The surface we're looking at belongs to the regulatory protein RecX. The patch that our 92-residue minibinder covers is built from helices and loops, with aromatic rings set among positively charged arginines and lysines. Every structure and binding effect you'll meet here is computed, and nothing has been measured.

Here is the target: MTNRSALHTTIDLLSRRSYSQQQLLQKLRQKGYQDDEVSDALEYAQQNAWLDDRSYAASLTRARVSKGYGKNYIKQYLQTKGISGDLAIEVLEQDDWDWYQAIELCFNKKFKQGLPSDRMQKQKCTAYLFRRGFDFELINILYSELQQQ

And here is the starting binder: SGFGNYSSDEIYDIIEQAEDEAEVEEENIFDVLYELLRKLGVSEEEANKIMLGILFGSEEEKEKAYAEIAEVFKSYSREELVEIAAEVAKNQ

Computed backbone of the complex, before any changes:
């Protein structure tokens, strides 16, 4: 039997997975904790380095880059996880991410027979890569490299 | 009820719930959102435009994209949206 202060609940939640500060705030409010109790618990977790939005954002970015997602997808994905837009930009611009390897992985997973020669199919390929968050400059680099094969 | 007033947070909550119910191995939030819009009758051109507004747009363009999604979702209950999105998520 546990007596559930906001801090105790915070520790329990963080023991099971990572959260952004905003995600954890919303979770504690949904459980009915008062705003001052929530604020105190979050401040304590931050002071003890149990919450670190930049580290969380970097970890999420690493996982997504390794699976073939582009910068613009990840920027918006981080915001759905409660990471501020400014911090998302910082993480995406300041760390050494291999965006070409990411677009190459993304392309090879979807288009196993290579770049379509048909104009309409190539347009669909380009739209797909845009939806995966890759900008036009990187898509053109990919196409140039594929055409040299 | 779930009609007519979906915020961006609620839109993403629907997709996340659908992915959970479909027991997908990997989150594909924006892929699922795109395909959900297509299932709800949005043309390929308009669904792509909406997604580009979210992924590449200014804050104003993103708000417009969310408003367009909310208008599409307006005629459906949350439960209907989750069910359709879960079917979509299983096919990703």
């Amino acid at each position: 039997m546990t007596n559930r202060s906001a801090l105790h609940t915070t520790i329990d939640l963080l023991s099971r997975r990572s959260y952004s500060q905003q995600q954890l705030l919303q979770k504690l409010r949904q459980k009915g904790y008062q705003d001052d109790e929530v604020s105190d618990a979050l401040e304590y977790a931050q002071q003890n380095a149990w919450l670190d939005d930049r580290s969380y954002a970097a970890s999420l970015t690493r996982a997504r880059v390794s699976k073939g997602y582009g910068k613009n997808y990840i920027k918006q994905y981080l915001q759905t996880k409660g990471i501020s837009g400014d911090l998302a930009i910082e993480v995406l611009e300041q760390d050494d991410w291999d965006w070409y390897q990411a677009i190459e992985l993304c392309f090879n997973k979807k288009f196993k027979q290579g770049l379509p020669s048909d104009r309409m199919q190539k347009q669909k390929c380009t739209a797909y890569l845009f939806r995966r968050g890759f900008d036009f400059e990187l898509i053109n680099i990919l196409y140039s490299e594929l055409q040299q094969q | 009820s779930g009609f007519g007033n979906y915020s961006s947070d609620e839109i993403y909550d629907i997709i996340e719930q659908a992915e959970d119910e479909a027991e997908v191995e990997e989150e594909n939030i924006f892929d699922v959102l795109y395909e959900l819009l297509r299932k709800l009758g949005v043309s390929e051109e308009e669904a792509n435009k909406i997604m580009l507004g979210i992924l590449f747009g200014s804050e104003e363009e993103k708000e417009k994209a969310y408003a367009e999604i909310a208008e599409v979702f307006k005629s459906y209950s949350r439960e209907e949206l989750v069910e359709i999105a879960a079917e979509v998520a299983k096919n990703q």

Each candidate makes one or more swaps in the baseline, meaning the best binder so far.

## Candidate 1: Phe30Gln

We begin in the binder's second helix with Phe30Gln. The phenylalanine rests against the target's Tyr73, Gln76 and Tyr77.

The predicted verdict on binding is strongly unfavorable, so we keep the starting design. No reliable bound arrangement emerges. Presumably a polar amide can't replace a hydrophobic ring beside those tyrosines.

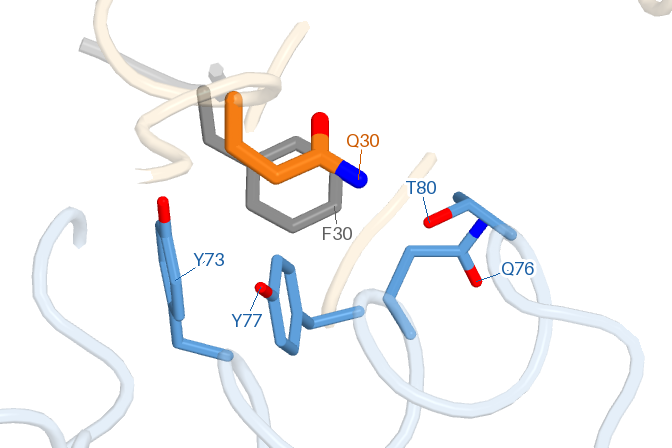
Phe30Gln, with the old side chain in gray, the new one in orange, and target Tyr73, Gln76, Tyr77 and Thr80 in blue. The close-ups each come from a single predicted structure, whose polar contacts are dashed; some don't hold up in repeat predictions, and the text doesn't count them.

## Candidate 2: Asn28Ser, Ile29Leu, Tyr34Ile

The binder's loop residue Asn28 hydrogen-bonds to target Tyr69. In its second helix, Ile29 touches target Tyr77, and Tyr34 lies against target Arg131.

The predicted effect of these swaps is much weaker binding, and we discard them. The binder can't be placed with confidence. Shortening or reshaping these side chains may spoil the fit, but we can't single one out.

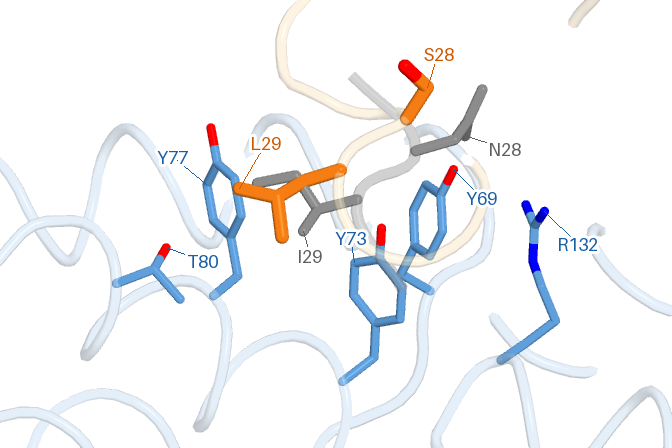
Ile29Leu and Asn28Ser, with target residues including Tyr69, Tyr73 and Tyr77.

## Candidate 3: Leu52Tyr

Now move to the binder's third helix, where Leu52 leans on target Phe130.

With tyrosine here, predicted binding moves upward, and this becomes our baseline. Tyr52 keeps the same partner, and a ring plausibly offers Phe130 a broader surface. Elsewhere, binder Glu26 gains a salt bridge to target Lys67 and loses its hydrogen bond to Tyr69, while binder Glu27 loses its bridge to target Arg64.

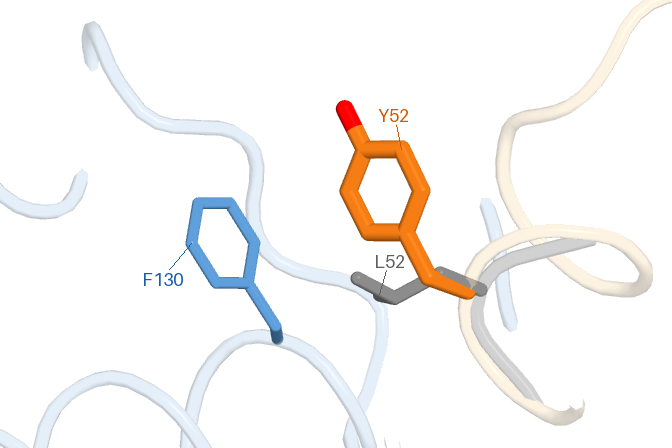
Leu52Tyr beside target Phe130.

## Candidate 4: Asn48Phe, Leu55Phe, Lys62Arg

In that same helix, Asn48 hydrogen-bonds to target Arg131, and Leu55 touches target Gln76 and Arg131. Lys62, in the binder's fourth helix, hydrogen-bonds to that glutamine.

Following these swaps, we expect the target to be bound less well than by the baseline, which stays. Phe48 meets target Ala127 and Phe130, Phe55 adds target Asn72 and Tyr73, and Arg62 simply rests on Gln76. The added packing may not repay the lost hydrogen bonds, or the lost salt bridge between binder Glu26 and target Arg64.

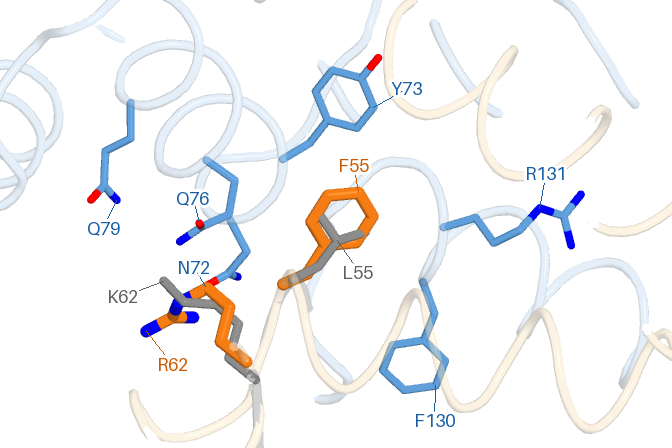
Leu55Phe and Lys62Arg, with target residues including Asn72, Tyr73, Gln76 and Arg131.

## Candidate 5: Phe30Tyr, Phe56Asp, Ser77Asp

Binder Phe30, remember, sits against target Tyr73, Gln76 and Tyr77. Phe56, in the third helix, nestles among target Asn72, Phe130, Gly133, Phe134 and Asp135. The binder's loop residue Ser77 has no lasting target contact.

The computed verdict is heavily unfavorable, with no dependable complex, so the baseline stands. Putting a negative charge into a largely hydrophobic site beside Asp135 is a plausible cause, although the new hydroxyl at position 30 could also matter.

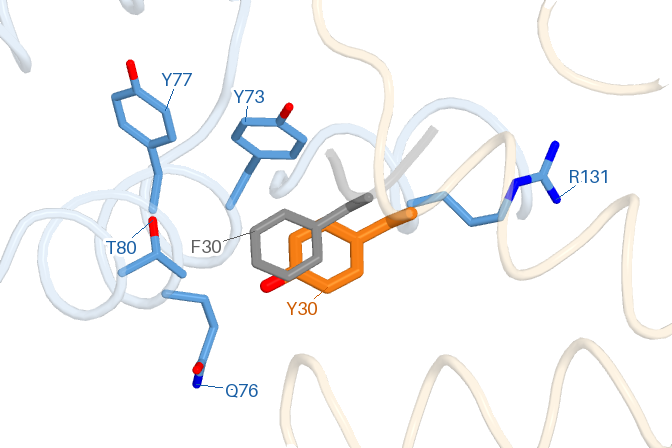
Phe30Tyr, with target residues including Tyr73, Gln76 and Tyr77.

## Candidate 6: Asp20Glu, Glu27Gly, Phe30Leu

Asp20, in the binder's first helix, has no regular target partner. Loop residue Glu27 makes a backbone hydrogen bond to target Arg64, a hydrogen bond to Tyr77 and a salt bridge to Lys81. Phe30 still touches target Tyr73, Gln76 and Tyr77.

The predicted effect is stronger binding, and we carry all three swaps forward. Glu20 only grazes target Arg17. Gly27 makes backbone hydrogen bonds to target Arg64 and Tyr73. Leu30 also bonds to Tyr73 through the backbone, and keeps the packing against Tyr73 and Gln76.

The neighbors rearrange too. Binder Glu25 now pairs with target Arg64 and Lys67, while binder Glu26 leaves them for Lys81. Glycine's flexibility may let the loop settle differently, but its contribution isn't isolated.

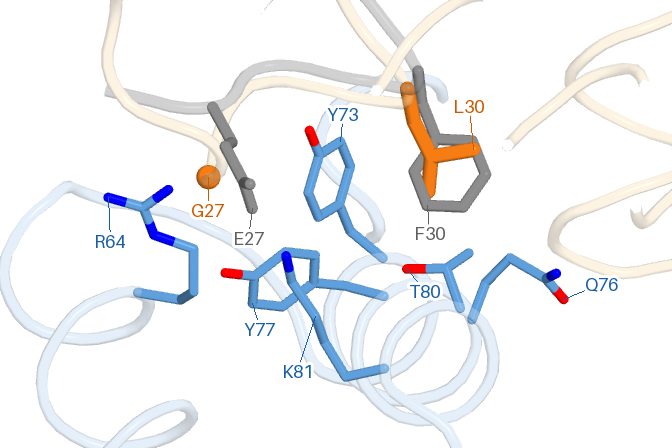
Phe30Leu and Glu27Gly, with target residues including Arg64, Tyr73, Tyr77 and Lys81.

## Candidate 7: Asn28His, Asp31Trp, Glu44Leu

Binder Asn28 and second-helix Asp31 hydrogen-bond to target Tyr69, and Asp31 also forms a salt bridge with target Arg132. Glu44, in the third helix, just brushes target Lys124.

In short, predicted binding heads sharply downward, and we keep the baseline. No convincing binding position is found. Removing acids that face a basic surface, while crowding a polar site with rings, could explain that.

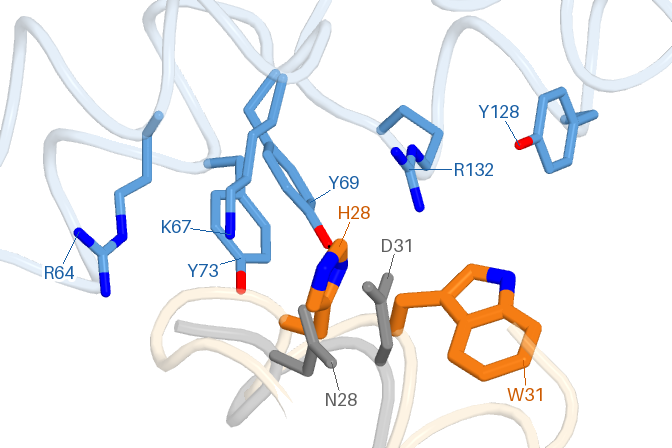
Asp31Trp and Asn28His, with target residues including Tyr69 and Arg132.

## Candidate 8: Ile54Gln

Ile54, in the binder's third helix, presses against target Gln76.

After this swap, the target is expected to be bound far less well, so we drop it. Gln54 hardly reaches Gln76. Binder Lys62 also loses its hydrogen bond to that residue, and binder Glu25 and Ile29 lose their respective links to target Arg64 and Tyr77. Such scattered losses suggest that the hydrophobic isoleucine helps hold the binding face in shape.

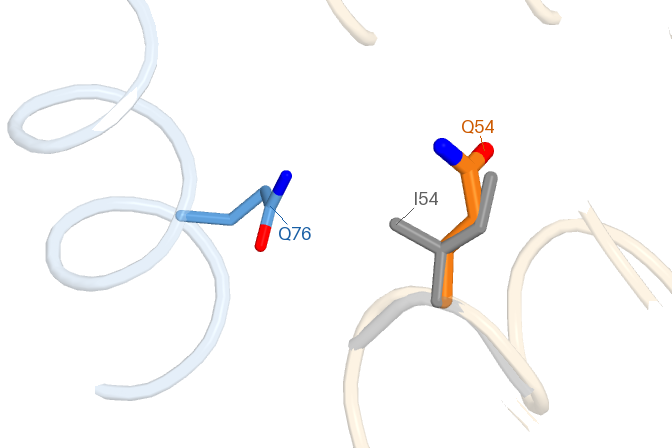
Ile54Gln beside target Gln76.

## Candidate 9: Leu30Gln

Our baseline's Leu30 contacts target Tyr73 and Gln76, with a backbone hydrogen bond to the tyrosine.

For glutamine, the modelled verdict is strongly unfavorable, and leucine stays. The Tyr73 contacts survive, but packing on Gln76 goes, and binder Ile29 comes away from target Tyr77. The backbone bond apparently can't make up for lost hydrophobic surface.

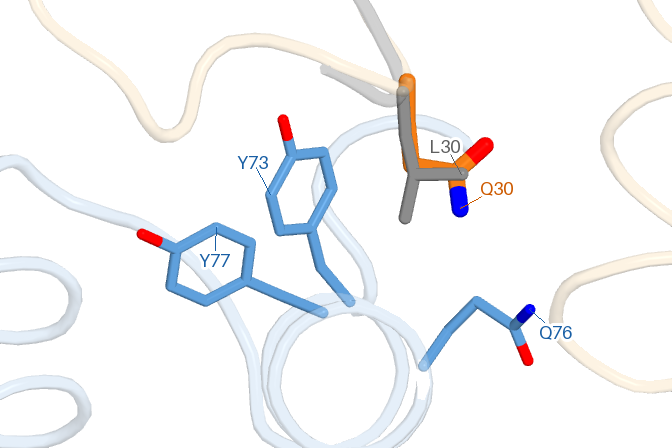
Leu30Gln, with target Tyr73, Gln76 and Tyr77.

## Candidate 10: Lys64Ala

The binder's Lys64 sits in its fourth helix, without any persistent target contact.

With alanine, binding is expected to be about the same, so the baseline is unchanged. Ala64 has no steady partner either, which probably explains the indifference, although binder Asp31 picks up a contact with target Tyr73.

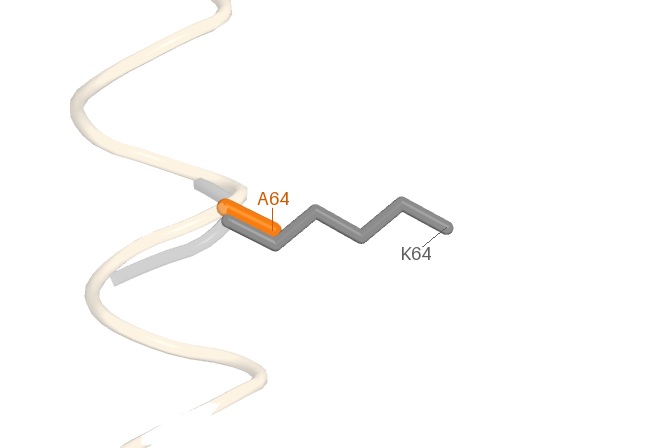
Lys64Ala, with no target residue near enough to draw.

## Candidate 11: Leu30Ala

Back to binder Leu30, which lies against target Tyr73 and Gln76 and now becomes alanine.

The direction for predicted binding is steeply downward, and again we keep leucine. Ala30 touches only Tyr73. Despite some new packing elsewhere, binder Glu25, Asp31 and Leu55 lose interactions with target Arg64, Tyr69 and Gln76, respectively. A methyl group seems too small to fill this site.

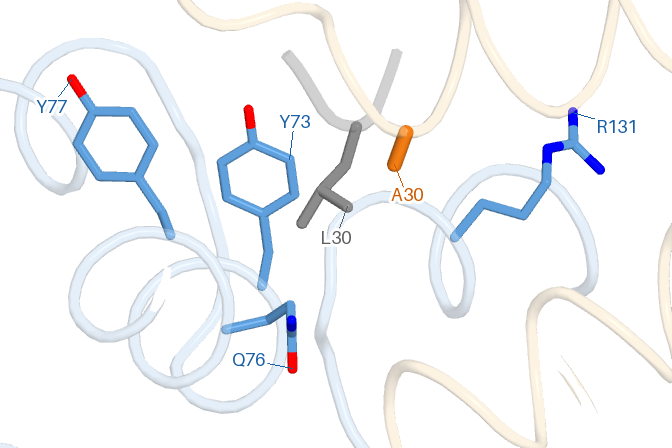
Leu30Ala, with target Tyr73, Gln76, Tyr77 and Arg131.

## Candidate 12: Asp9Lys, Leu30Phe, Tyr66His

Asp9, in the binder's first helix, has no stable target contact. Leu30 touches target Tyr73 and Gln76, and fourth-helix Tyr66 hydrogen-bonds to that same glutamine.

Following these swaps, the target is predicted to be bound better, and all three enter the baseline. Lys9 skims target Gln26, His66 has no steady partner, and binder Ile54 slips off Gln76. Phe30 keeps leucine's contacts and also reaches target Tyr77. The ring's wider coverage may outweigh the losses, but we can't credit it alone.

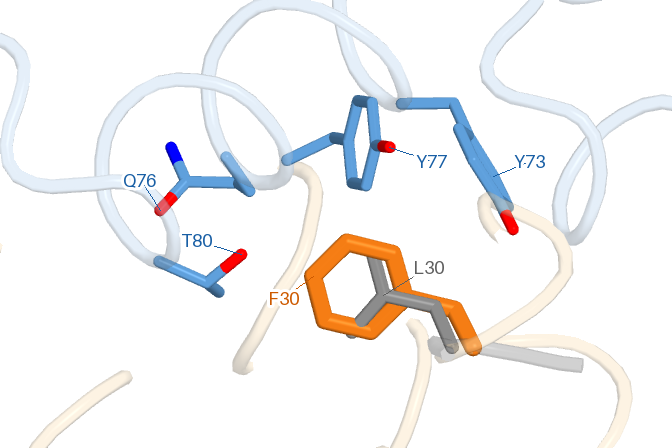
Leu30Phe, with target Tyr73, Gln76, Tyr77 and Thr80.

## Candidate 13: Phe30Gln

We meet Phe30Gln again, now beside the altered loop. The restored ring spans target Tyr73, Gln76 and Tyr77.

The predicted effect is far weaker binding, so phenylalanine stays. Gln30 touches and hydrogen-bonds to Tyr73 but leaves the others, while binder Gly27 and Asn28 lose their hydrogen bonds to target Arg64. Once more, a polar contact seems a poor substitute for hydrophobic bulk.

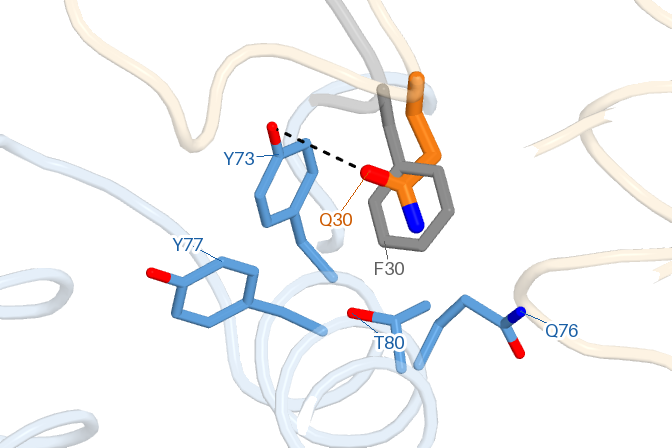
Phe30Gln, with target Tyr73, Gln76, Tyr77 and Thr80.

## Candidate 14: Leu55Gln

Leu55, in the binder's third helix, lies against target Gln76 and Arg131.

Looking at this swap, the predicted verdict is unfavorable, and we don't keep it. Gln55 instead touches target Tyr73 and hydrogen-bonds to the backbone of Arg131. Leucine probably suits the carbon-rich stretches of its partners' side chains better. Shape may matter too, since phenylalanine here was part of a losing combination.

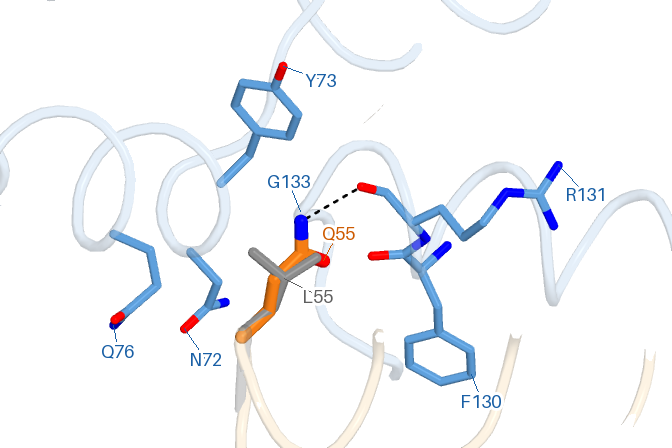
Leu55Gln, with target residues including Tyr73, Gln76 and Arg131.

## Candidate 15: Phe30Ser

Here serine replaces the binder ring that covers target Tyr73, Gln76 and Tyr77.

To sum up this swap, computed binding goes a long way downward, and the baseline holds. Ser30 touches Tyr73 and hydrogen-bonds to the backbone of target Arg131, but no longer reaches Gln76 or Tyr77. Binder Leu55 also loses Gln76. Serine is probably both too small and too polar.

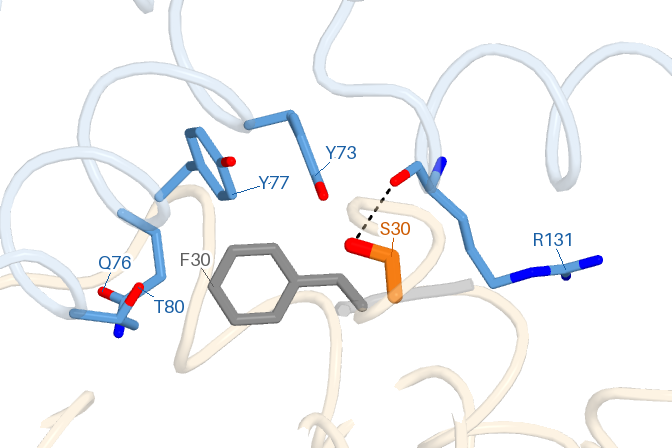
Phe30Ser, with target residues including Tyr73, Gln76, Tyr77 and Arg131.

## What RecX asks of a binder

The best design overall is candidate 12, predicted to bind far better than the start. It carries Asp9Lys, Asp20Glu, Glu27Gly, Leu52Tyr and Tyr66His, with position 30 back at phenylalanine.

Here is its sequence: SGFGNYSSKEIYDIIEQAEEEAEVEEGNIFDVLYELLRKLGVSEEEANKIMYGILFGSEEEKEKAHAEIAEVFKSYSREELVEIAAEVAKNQ

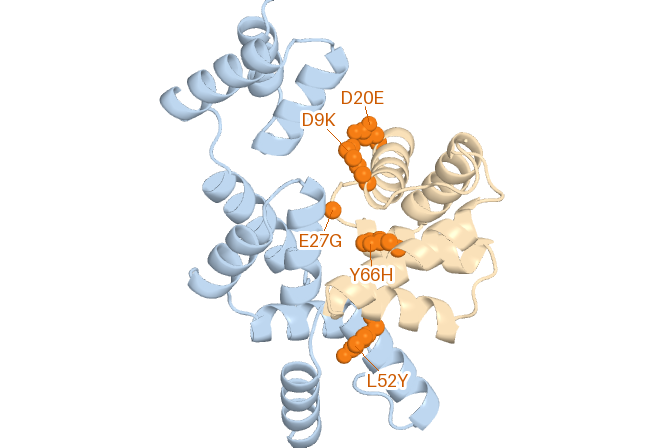
The whole final complex, with the target in pale blue, the binder in pale orange, and side chains that differ from the start as orange spheres.

So what do the predictions favor? Most clearly, they favor a large hydrophobic side chain at binder position 30, against target Tyr73, Gln76 and Tyr77. Phenylalanine covers that site, and leucine appears workable. In the binder's third helix, they prefer tyrosine to leucine at 52, facing target Phe130, and prefer Ile54 and Leu55 to glutamine. Binder Phe56 also packs extensively, though it is never changed alone.

Around that center, the favored design answers positive charges with acids: binder Glu25 meets target Arg64 and Lys67, binder Glu16 and Glu26 meet target Lys81, and binder Asp31 and Glu44 meet target Arg132 and Lys124, respectively. The binder's Gly27, Asn28, Asn48 and Lys62 add hydrogen bonds. Support for these roles is less direct, coming from modelled contacts and combined swaps.

The predictions argue for caution in trading those polar contacts for bulky rings, and above all against a small or polar residue at position 30.